Mutating a minibinder against a putative HxlR family transcriptional regulator

The target was a putative HxlR family transcriptional regulator: MRDSAGDVFLADCPARLAIEIVTGKWAAVVLFALSRGPCRHGELVDLIGGVSRKVLTQTLRRLQGYGLVERHPPAGAPPRVEYALTELGLTLVGPIAALTDWARTHGAAVADFQEETEREETGREEAEQGEAELGGGVTRPR

The starting minibinder was: SLPGSAREVFREYVGDADESEIERIGALAKALKSGDEDEPIDGLAEIVRKYPAAIRLIFPNVMANLPSPREAFRIMREVERRAAEGQ

Folding the sequences together gives this model.
């Protein structure tokens, strides 16, 4: 009937846009980089250390799908494809900066949640195997 | 009534770091993976001293390059501490 907040809000809720951005590993960095102005794909790879070209492409496609980024097809001479924030994307930079500031201030709580989740998944995997191994703790790929 | 341009938005939230400094942020964040973190931390602290708002680009870049949020928060606290000492 009424779902938990997660599925319904993620599907159709206006806040889903912000939630999607928060869960994207490179999304905030890409949005901040593009807030300087239009960039080619290679320029973004150079500006954003450590992101692969494949992952950047996936990130840009996701941001385009939410209307935050637009891709300008080649035009003029020489033709250059560029990515830019849309008007909607520009309005999101401030909220993301605030979320970034929040995360910086409350980092221990974020890390504690992630460690708890990883520990719960490890415990579930061990329980699902149903085996008591000598020494107890080492999980092997099946 | 919305912000007028990307450049105005970037200046307001990230600051006036030029393109070469932004590229340097990326390189320093990537270098944290190498295990000798002292030089990358000093470099990031230097950028924060000069452009305090750049922390908003630095933090997510460091977070994305390290294997755990706990390591990213430890690194960023040291960056901030060294930036404050250089004032």
């Amino acid at each position: 009937m009424r779902d938990s907040a997660g599925d319904v809000f993620l599907a159709d809720c206006p806040a889903r846009l912000a939630i999607e951005i928060v869960t994207g590993k490179w999304a905030a960095v890409v949005l901040f980089a593009l807030s300087r102005g239009p960039c080619r794909h290679g320029e973004l790879v150079d500006l954003i250390g450590g992101v692969s070209r494949k992952v950047l492409t996936q990130t840009l496609r996701r941001l385009q799908g939410y209307g935050l980024v637009e891709r300008h097809p080649p035009a003029g001479a020489p033709p250059r494809v560029e990515y830019a924030l849309t008007e909607l994307g520009l309005t999101l930079v401030g909220p993301i900066a605030a979320l970034t500031d929040w995360a910086r201030t409350h980092g221990a709580a974020v890390a504690d949640f992630q460690e708890e989740t990883e520990r719960e998944e490890t415990g579930r995997e061990e329980a699902e195997q149903g085996e008591a191994e000598l020494g107890g703790g080492v999980t092997r790929p099946r | 009534s919305l912000p007028g341009s990307a450049r105005e938005v970037f200046r307001e939230y990230v600051g006036d770091a030029d393109e070469s400094e932004i590229e340097r942020i990326g390189a320093l964040a990537k270098a944290l993976k190498s295990g000798d973190e002292d030089e990358p931390i000093d470099g990031l602290a230097e950028i924060v001293r000069k452009y305090p708002a750049a922390i908003r680009l630095i933090f997510p870049n460091v977070m994305a390059n390290l294997p755990s949020p706990r390591e990213a928060f430890r690194i960023m606290r040291e960056v901030e501490r060294r930036a404050a000492e250089g004032q």

All structures and binding effects described here were predicted by computation, not measured in a laboratory.

The first step was Pro60Ala in binder helix 4, where proline rested against the target's Val29 and Phe32. The variant was predicted to perform better than the starting design and became the running best. Alanine kept both contacts, and binder Arg56 gained contacts with target Phe32 and Thr100. A smaller residue with a free backbone NH may have let the helix settle more comfortably.

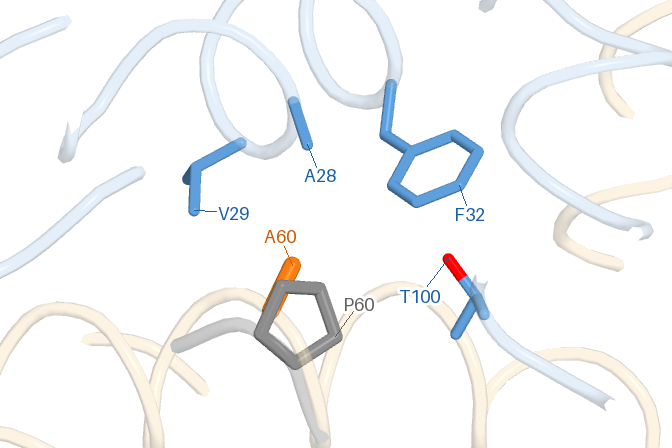
Pro60Ala, with the old side chain gray, the new one orange, and target Val29, Phe32 and Thr100 blue. Only one of the repeated predictions is pictured each time, with dashes for its possible hydrogen bonds; a bond that most other predictions lack is treated as absent in the text.

Next came Ile22Val and Lys33Arg in helix 2. Ile22 lay against target Arg36 and Leu47, while Lys33 only grazed Gly50. By the model's reckoning, the variant was a stronger binder, and both mutations were kept. Valine preserved its predecessor's contacts, and arginine hydrogen-bonded to the Gly50 backbone. Binder Glu23 no longer crowded the like-charged target Asp46, though binder Arg70 lost a salt bridge to Asp112. The new bond and eased repulsion may both have helped.

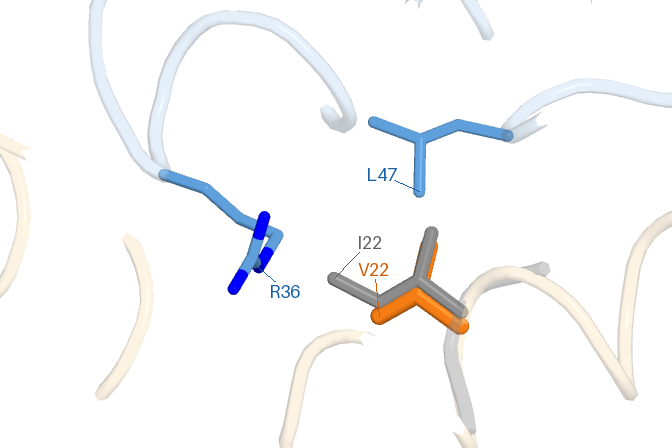
Ile22Val beside target Arg36 and Leu47.

Phe10Tyr, in helix 1, was paired with Glu23Ser, in helix 2. Phe10 touched target Ser35 and Arg36, and Glu23 touched Leu47. Predicted affinity stayed level, so the running best stood. Both replacements kept the same partners, and binder Ala6 picked up target Leu90. The added hydroxyls apparently found nothing useful to bond with.

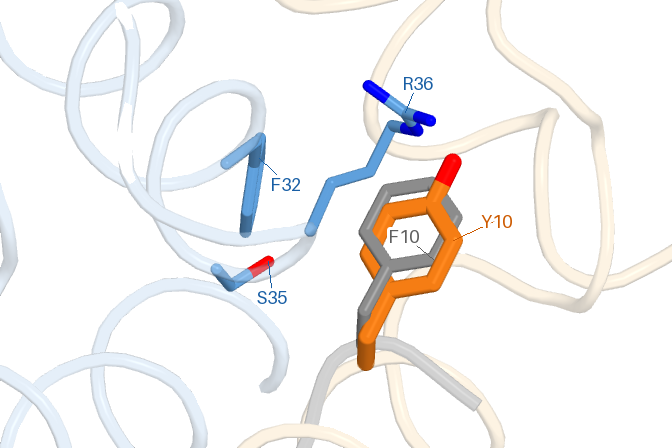
Phe10Tyr near target Phe32, Ser35 and Arg36.

Glu19Tyr and Glu23Arg replaced two helix 2 acids that lay against target Arg36 and Leu47, respectively. The pair was predicted to improve the binder and was carried forward. Tyr19 spread across target Arg36, Glu43 and Leu47 and hydrogen-bonded to Asp46, while Arg23 formed a salt bridge with that same aspartate. Trading negative charges for a donor and a cation probably suited this acidic stretch, though their separate shares were unknown.

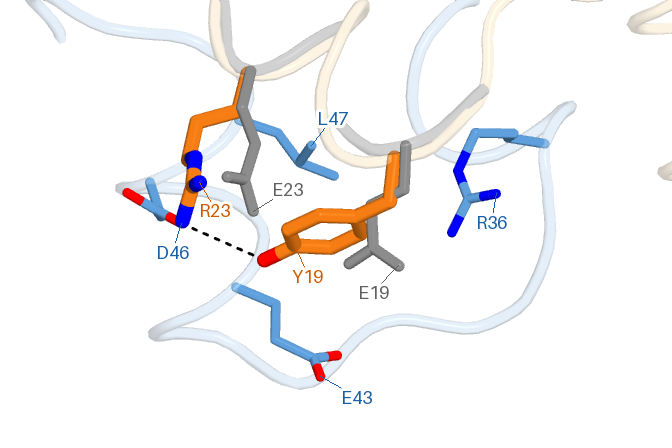
Glu19Tyr and Glu23Arg with target Arg36, Glu43, Asp46 and Leu47.

The following step combined Tyr13Gln and Phe59Leu. Tyr13, in helix 1, covered target Val93, Gly94 and Ala97; Phe59, in helix 4, met Thr100, Ala103 and Arg104. In the prediction, the variant performed worse than the running best and was set aside. Leucine retained its neighbors, but glutamine reached only Ala97. Other losses included the hydrogen bond from binder Tyr19 to Asp46. Removing a flat ring from the nonpolar surface around Gly94 was a plausible cause, although leucine could have contributed.

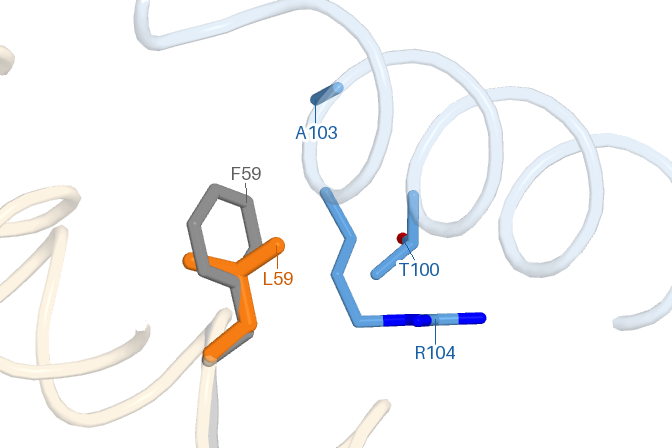
Phe59Leu against target Thr100, Ala103 and Arg104.

Phe10His and Val14Tyr altered helix 1, where Phe10 met target Ser35 and Arg36 and Val14 met Phe32. The model judged this a far weaker binder, and it was dropped. The new residues kept those partners, but binder Val9 lost target Leu90, Tyr13 lost Val93, and Tyr19 lost its bond to Asp46. Binder Arg33 also approached the like-charged target Lys25, while Asn61 gained a bond to the Gly49 backbone. The bulky tyrosine, the more polar histidine or both may have disturbed the helix's seating.

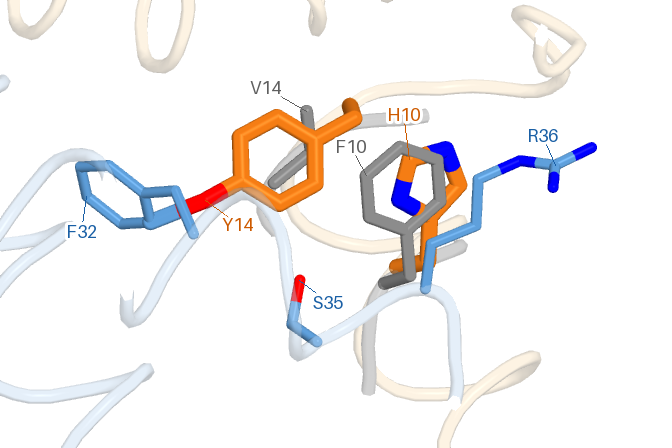
Phe10His and Val14Tyr beside target Phe32, Ser35 and Arg36.

Ala17Leu, Phe59Glu and Asn61Gln came together. Loop residue Ala17 brushed target Arg36; in helix 4, Phe59 lay on Thr100, Ala103 and Arg104, and Asn61 hydrogen-bonded to the Ile48 backbone. Computed affinity rose, and all three entered the running best. The backbone of Leu17 bonded to target Arg36. Glu59 gave up Ala103 but formed a salt bridge with Arg104 and a hydrogen bond to its backbone. Gln61 touched target Val29 and Ile48 and bonded to the backbone at Leu47 and Gly49. Charge pairing and the longer amide's reach probably helped, but no mutation was isolated.

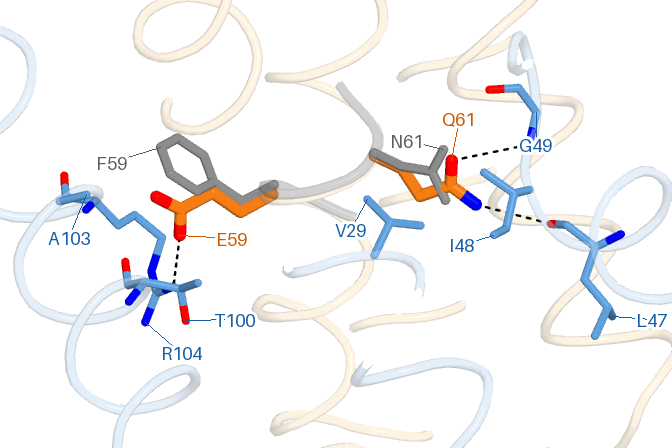
Phe59Glu and Asn61Gln with target Val29, Leu47, Ile48, Gly49, Thr100 and Arg104.

Ala6Glu, Arg23Lys and Arg56Tyr followed. Ala6, in helix 1, lightly touched target Leu34, Ser35 and Leu90, and Arg23 paired with Asp46. Arg56, in helix 4, lay along Phe32 and Ala97 and formed a salt bridge with Asp101. The mutations were predicted to leave a poorer binder and were not kept. Lysine preserved its salt bridge, but Tyr56 replaced the charge pair with a hydrogen bond, and Glu6 found no lasting partner. Binder Val9 and Leu57 lost target Leu90 and Phe32, respectively. An acid near leucines, or a rigid ring at 56, may have disrupted packing.

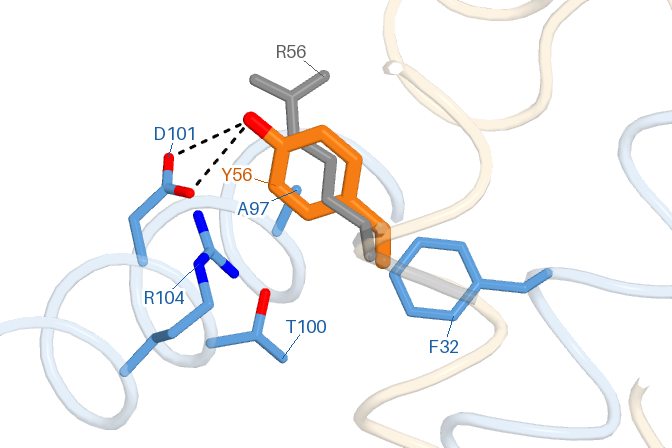
Arg56Tyr among target Phe32, Ala97, Thr100 and Asp101.

Arg23Lys was then combined with Arg56Asn, again changing the partners of target Asp46 and Asp101. The modelled binder appeared to bind just as tightly, and the running best was retained. Lys23 held its salt bridge; Asn56 lost the one to Asp101 but stayed on Phe32 and Ala97 and hydrogen-bonded to Thr100. That bridge therefore seemed replaceable, and lysine an unlikely cause of the previous decline.

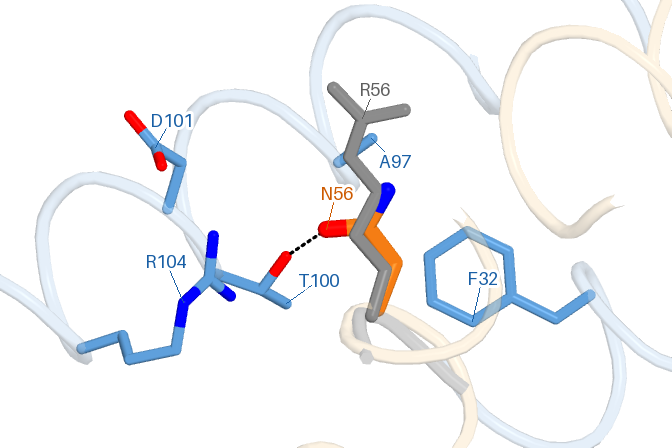
Arg56Asn among target Phe32, Ala97, Thr100 and Asp101.

Leu57Lys and Gln61Arg changed helix 4. Leu57 touched target Phe32, while Gln61 sat against Val29 and Ile48 and bonded to the nearby backbone. The variant was predicted to perform far worse and was discarded. It could not be placed reliably on the target, so its contacts were unknown. Burying positive charges against a largely nonpolar patch was a possible explanation.

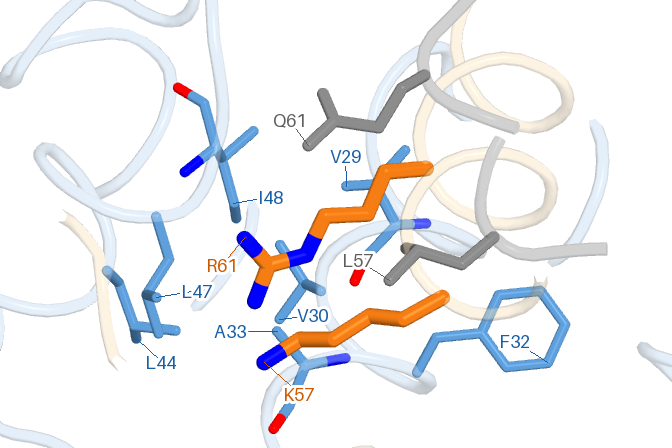
Leu57Lys and Gln61Arg, overlaid on the earlier design's pose, near target Val29, Phe32, Leu47 and Ile48.

Gly4Met accompanied another try of Phe10Tyr. Gly4 lay in a loop without a steady partner, and Phe10 touched target Ser35 and Arg36. By the model's reckoning, the variant was as good as the running best, which stayed unchanged. Methionine found no stable contact and tyrosine kept the ring's neighbors, though binder Leu17 lost its bond to Arg36. Position 10 again seemed to accept either ring.

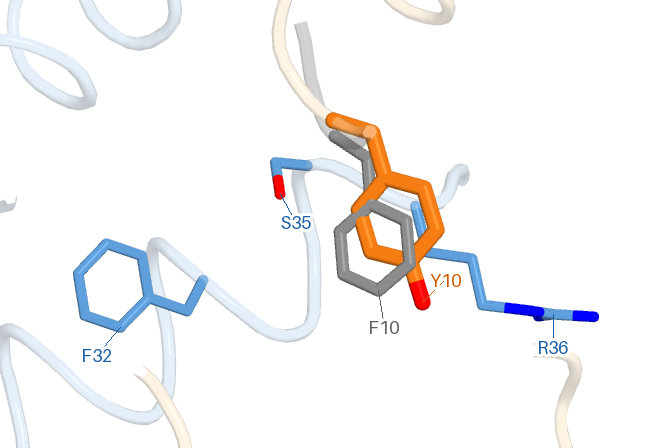
Phe10Tyr beside target Phe32, Ser35 and Arg36.

Tyr13His and Glu59Phe replaced the ring over target Val93, Gly94 and Ala97 and the acid paired with Arg104. Predicted affinity held level, and neither was adopted. Histidine kept the coverage that glutamine had lost, consistent with a preference for a ring. Phe59 traded the polar bonds for contact with Ala103, amid scattered changes elsewhere, suggesting that either packing or charge pairing could serve there.

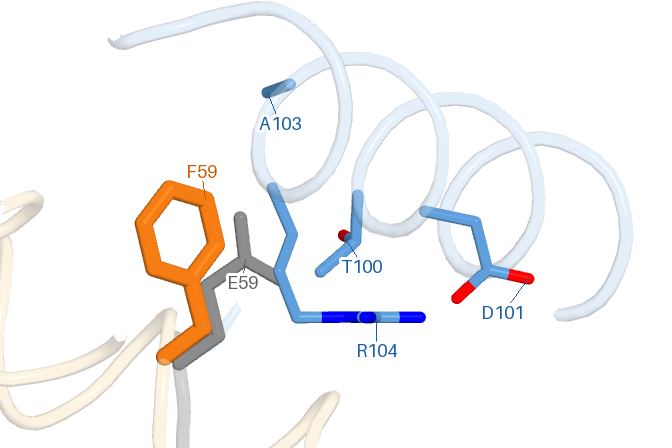
Glu59Phe with target Thr100, Ala103 and Arg104.

In the next step, Ala6Val joined Phe73Ile. Ala6 skimmed target Leu34, Ser35 and Leu90, and Phe73, in helix 5, rested on Ala103 and Gly107. Binding was predicted to be essentially unchanged, so the running best remained. Valine made fuller contact with Ser35, Arg36 and Leu90, isoleucine shifted to Gly107 and Ala108, and binder Arg70 paired with target Glu118. These contacts did not explain the lack of gain.

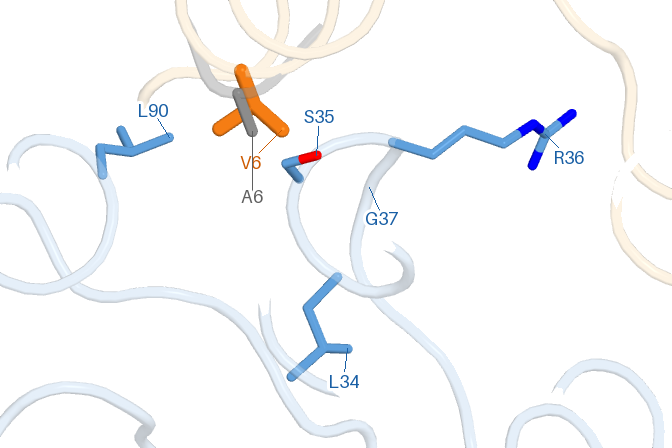
Ala6Val near target Leu34, Ser35, Arg36 and Leu90.

Arg23Leu and Arg70Ile exchanged two arginines, one paired with target Asp46 and the other, in helix 5, touching Ala111 and Glu115. The modelled binder appeared to bind less tightly, and both were rejected. Leu23 touched Asp46 and Leu47 without a salt bridge, and Ile70 kept only Ala111. Binder Leu17 and Tyr19 also lost their hydrogen bonds. Less positive charge near target acids probably mattered, at either site or both.

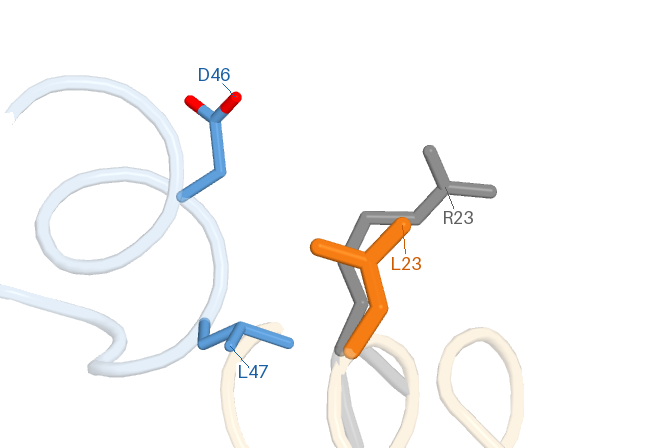
Arg23Leu beside target Asp46 and Leu47.

Leu2Thr was tried with Ile55Glu. Leu2, in the opening loop, touched target Glu87, and Ile55, in helix 4, touched Arg104. The variant was predicted to perform on par with the running best and was not taken up. Thr2 lost steady contact, while Glu55 formed a salt bridge with Arg104. That arginine already paired with binder Glu59 and Glu80, so another acid may have added little.

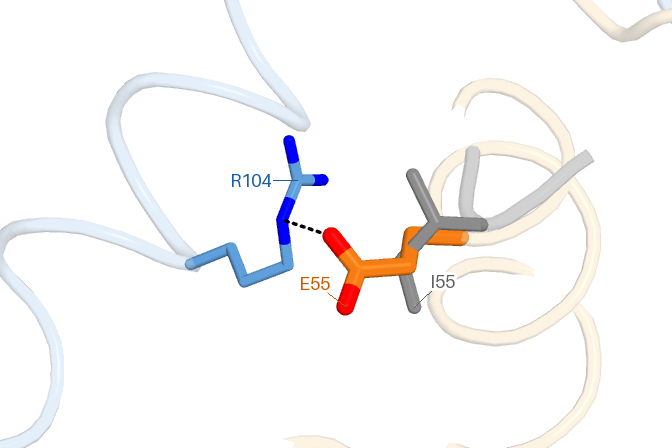
Ile55Glu next to target Arg104.

Arg7Leu, Lys30Met and Phe73Glu spanned helices 1, 2 and 5. Arg7 lay against the like-charged target Arg36, Lys30 against Gly49 and Gly50, and Phe73 against Ala103 and Gly107. The model rated the variant a weaker binder, and it was set aside. Leu7 scarcely reached the target, Met30 kept both glycines, and Glu73 met Gly107 and Ala108 without a countercharge. Binder Ala60 lost Val29, and Gln61 its bond to Gly49. These losses and the unpaired acid may have outweighed any relief of repulsion.

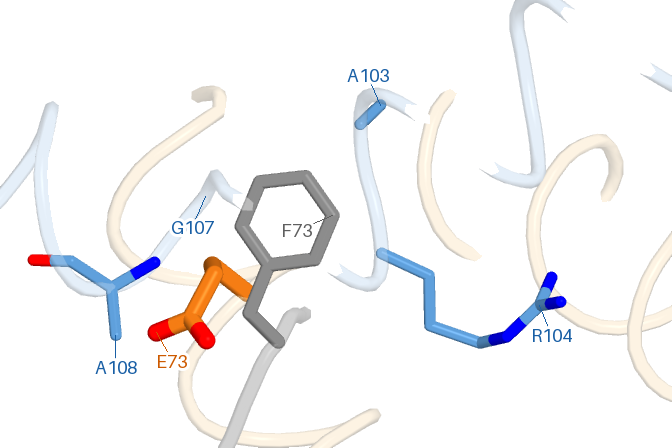
Phe73Glu near target Ala103, Arg104, Gly107 and Ala108.

The best design overall carried Ala17Leu, Glu19Tyr, Ile22Val, Glu23Arg, Lys33Arg, Phe59Glu, Pro60Ala and Asn61Gln. It was predicted to bind far better than the starting design, with a confidently modelled interface.

Its sequence was: SLPGSAREVFREYVGDLDYSEVRRIGALAKALRSGDEDEPIDGLAEIVRKYPAAIRLIEAQVMANLPSPREAFRIMREVERRAAEGQ

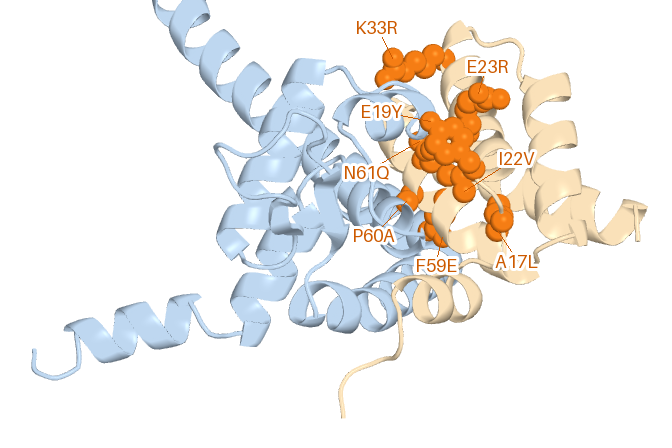
The final complex, with the target pale blue, the binder pale orange, and side chains that differ from the start as orange spheres.

The predictions favored a compact, uncharged center, with binder Val14, Leu57, Ala60 and Gln61 over target Val29 and Phe32, flanked by phenylalanine or tyrosine at binder position 10 and a ring at 13. Around it they favored Tyr19 and a cation at 23 facing target Asp46, and the donors Gln61 and Arg33 reaching the target backbone from Leu47 to Gly50. Binder position 56 accepted arginine or asparagine, 59 glutamate or phenylalanine, and 73 phenylalanine or isoleucine.

The combinations most disfavored in the predictions were positive charges at binder positions 57 and 61, and histidine at 10 with tyrosine at 14. Smaller predicted losses accompanied acids at 6 or 73, glutamine at 13, and nonpolar replacements for Arg23 and Arg70, although each was seen only alongside other mutations.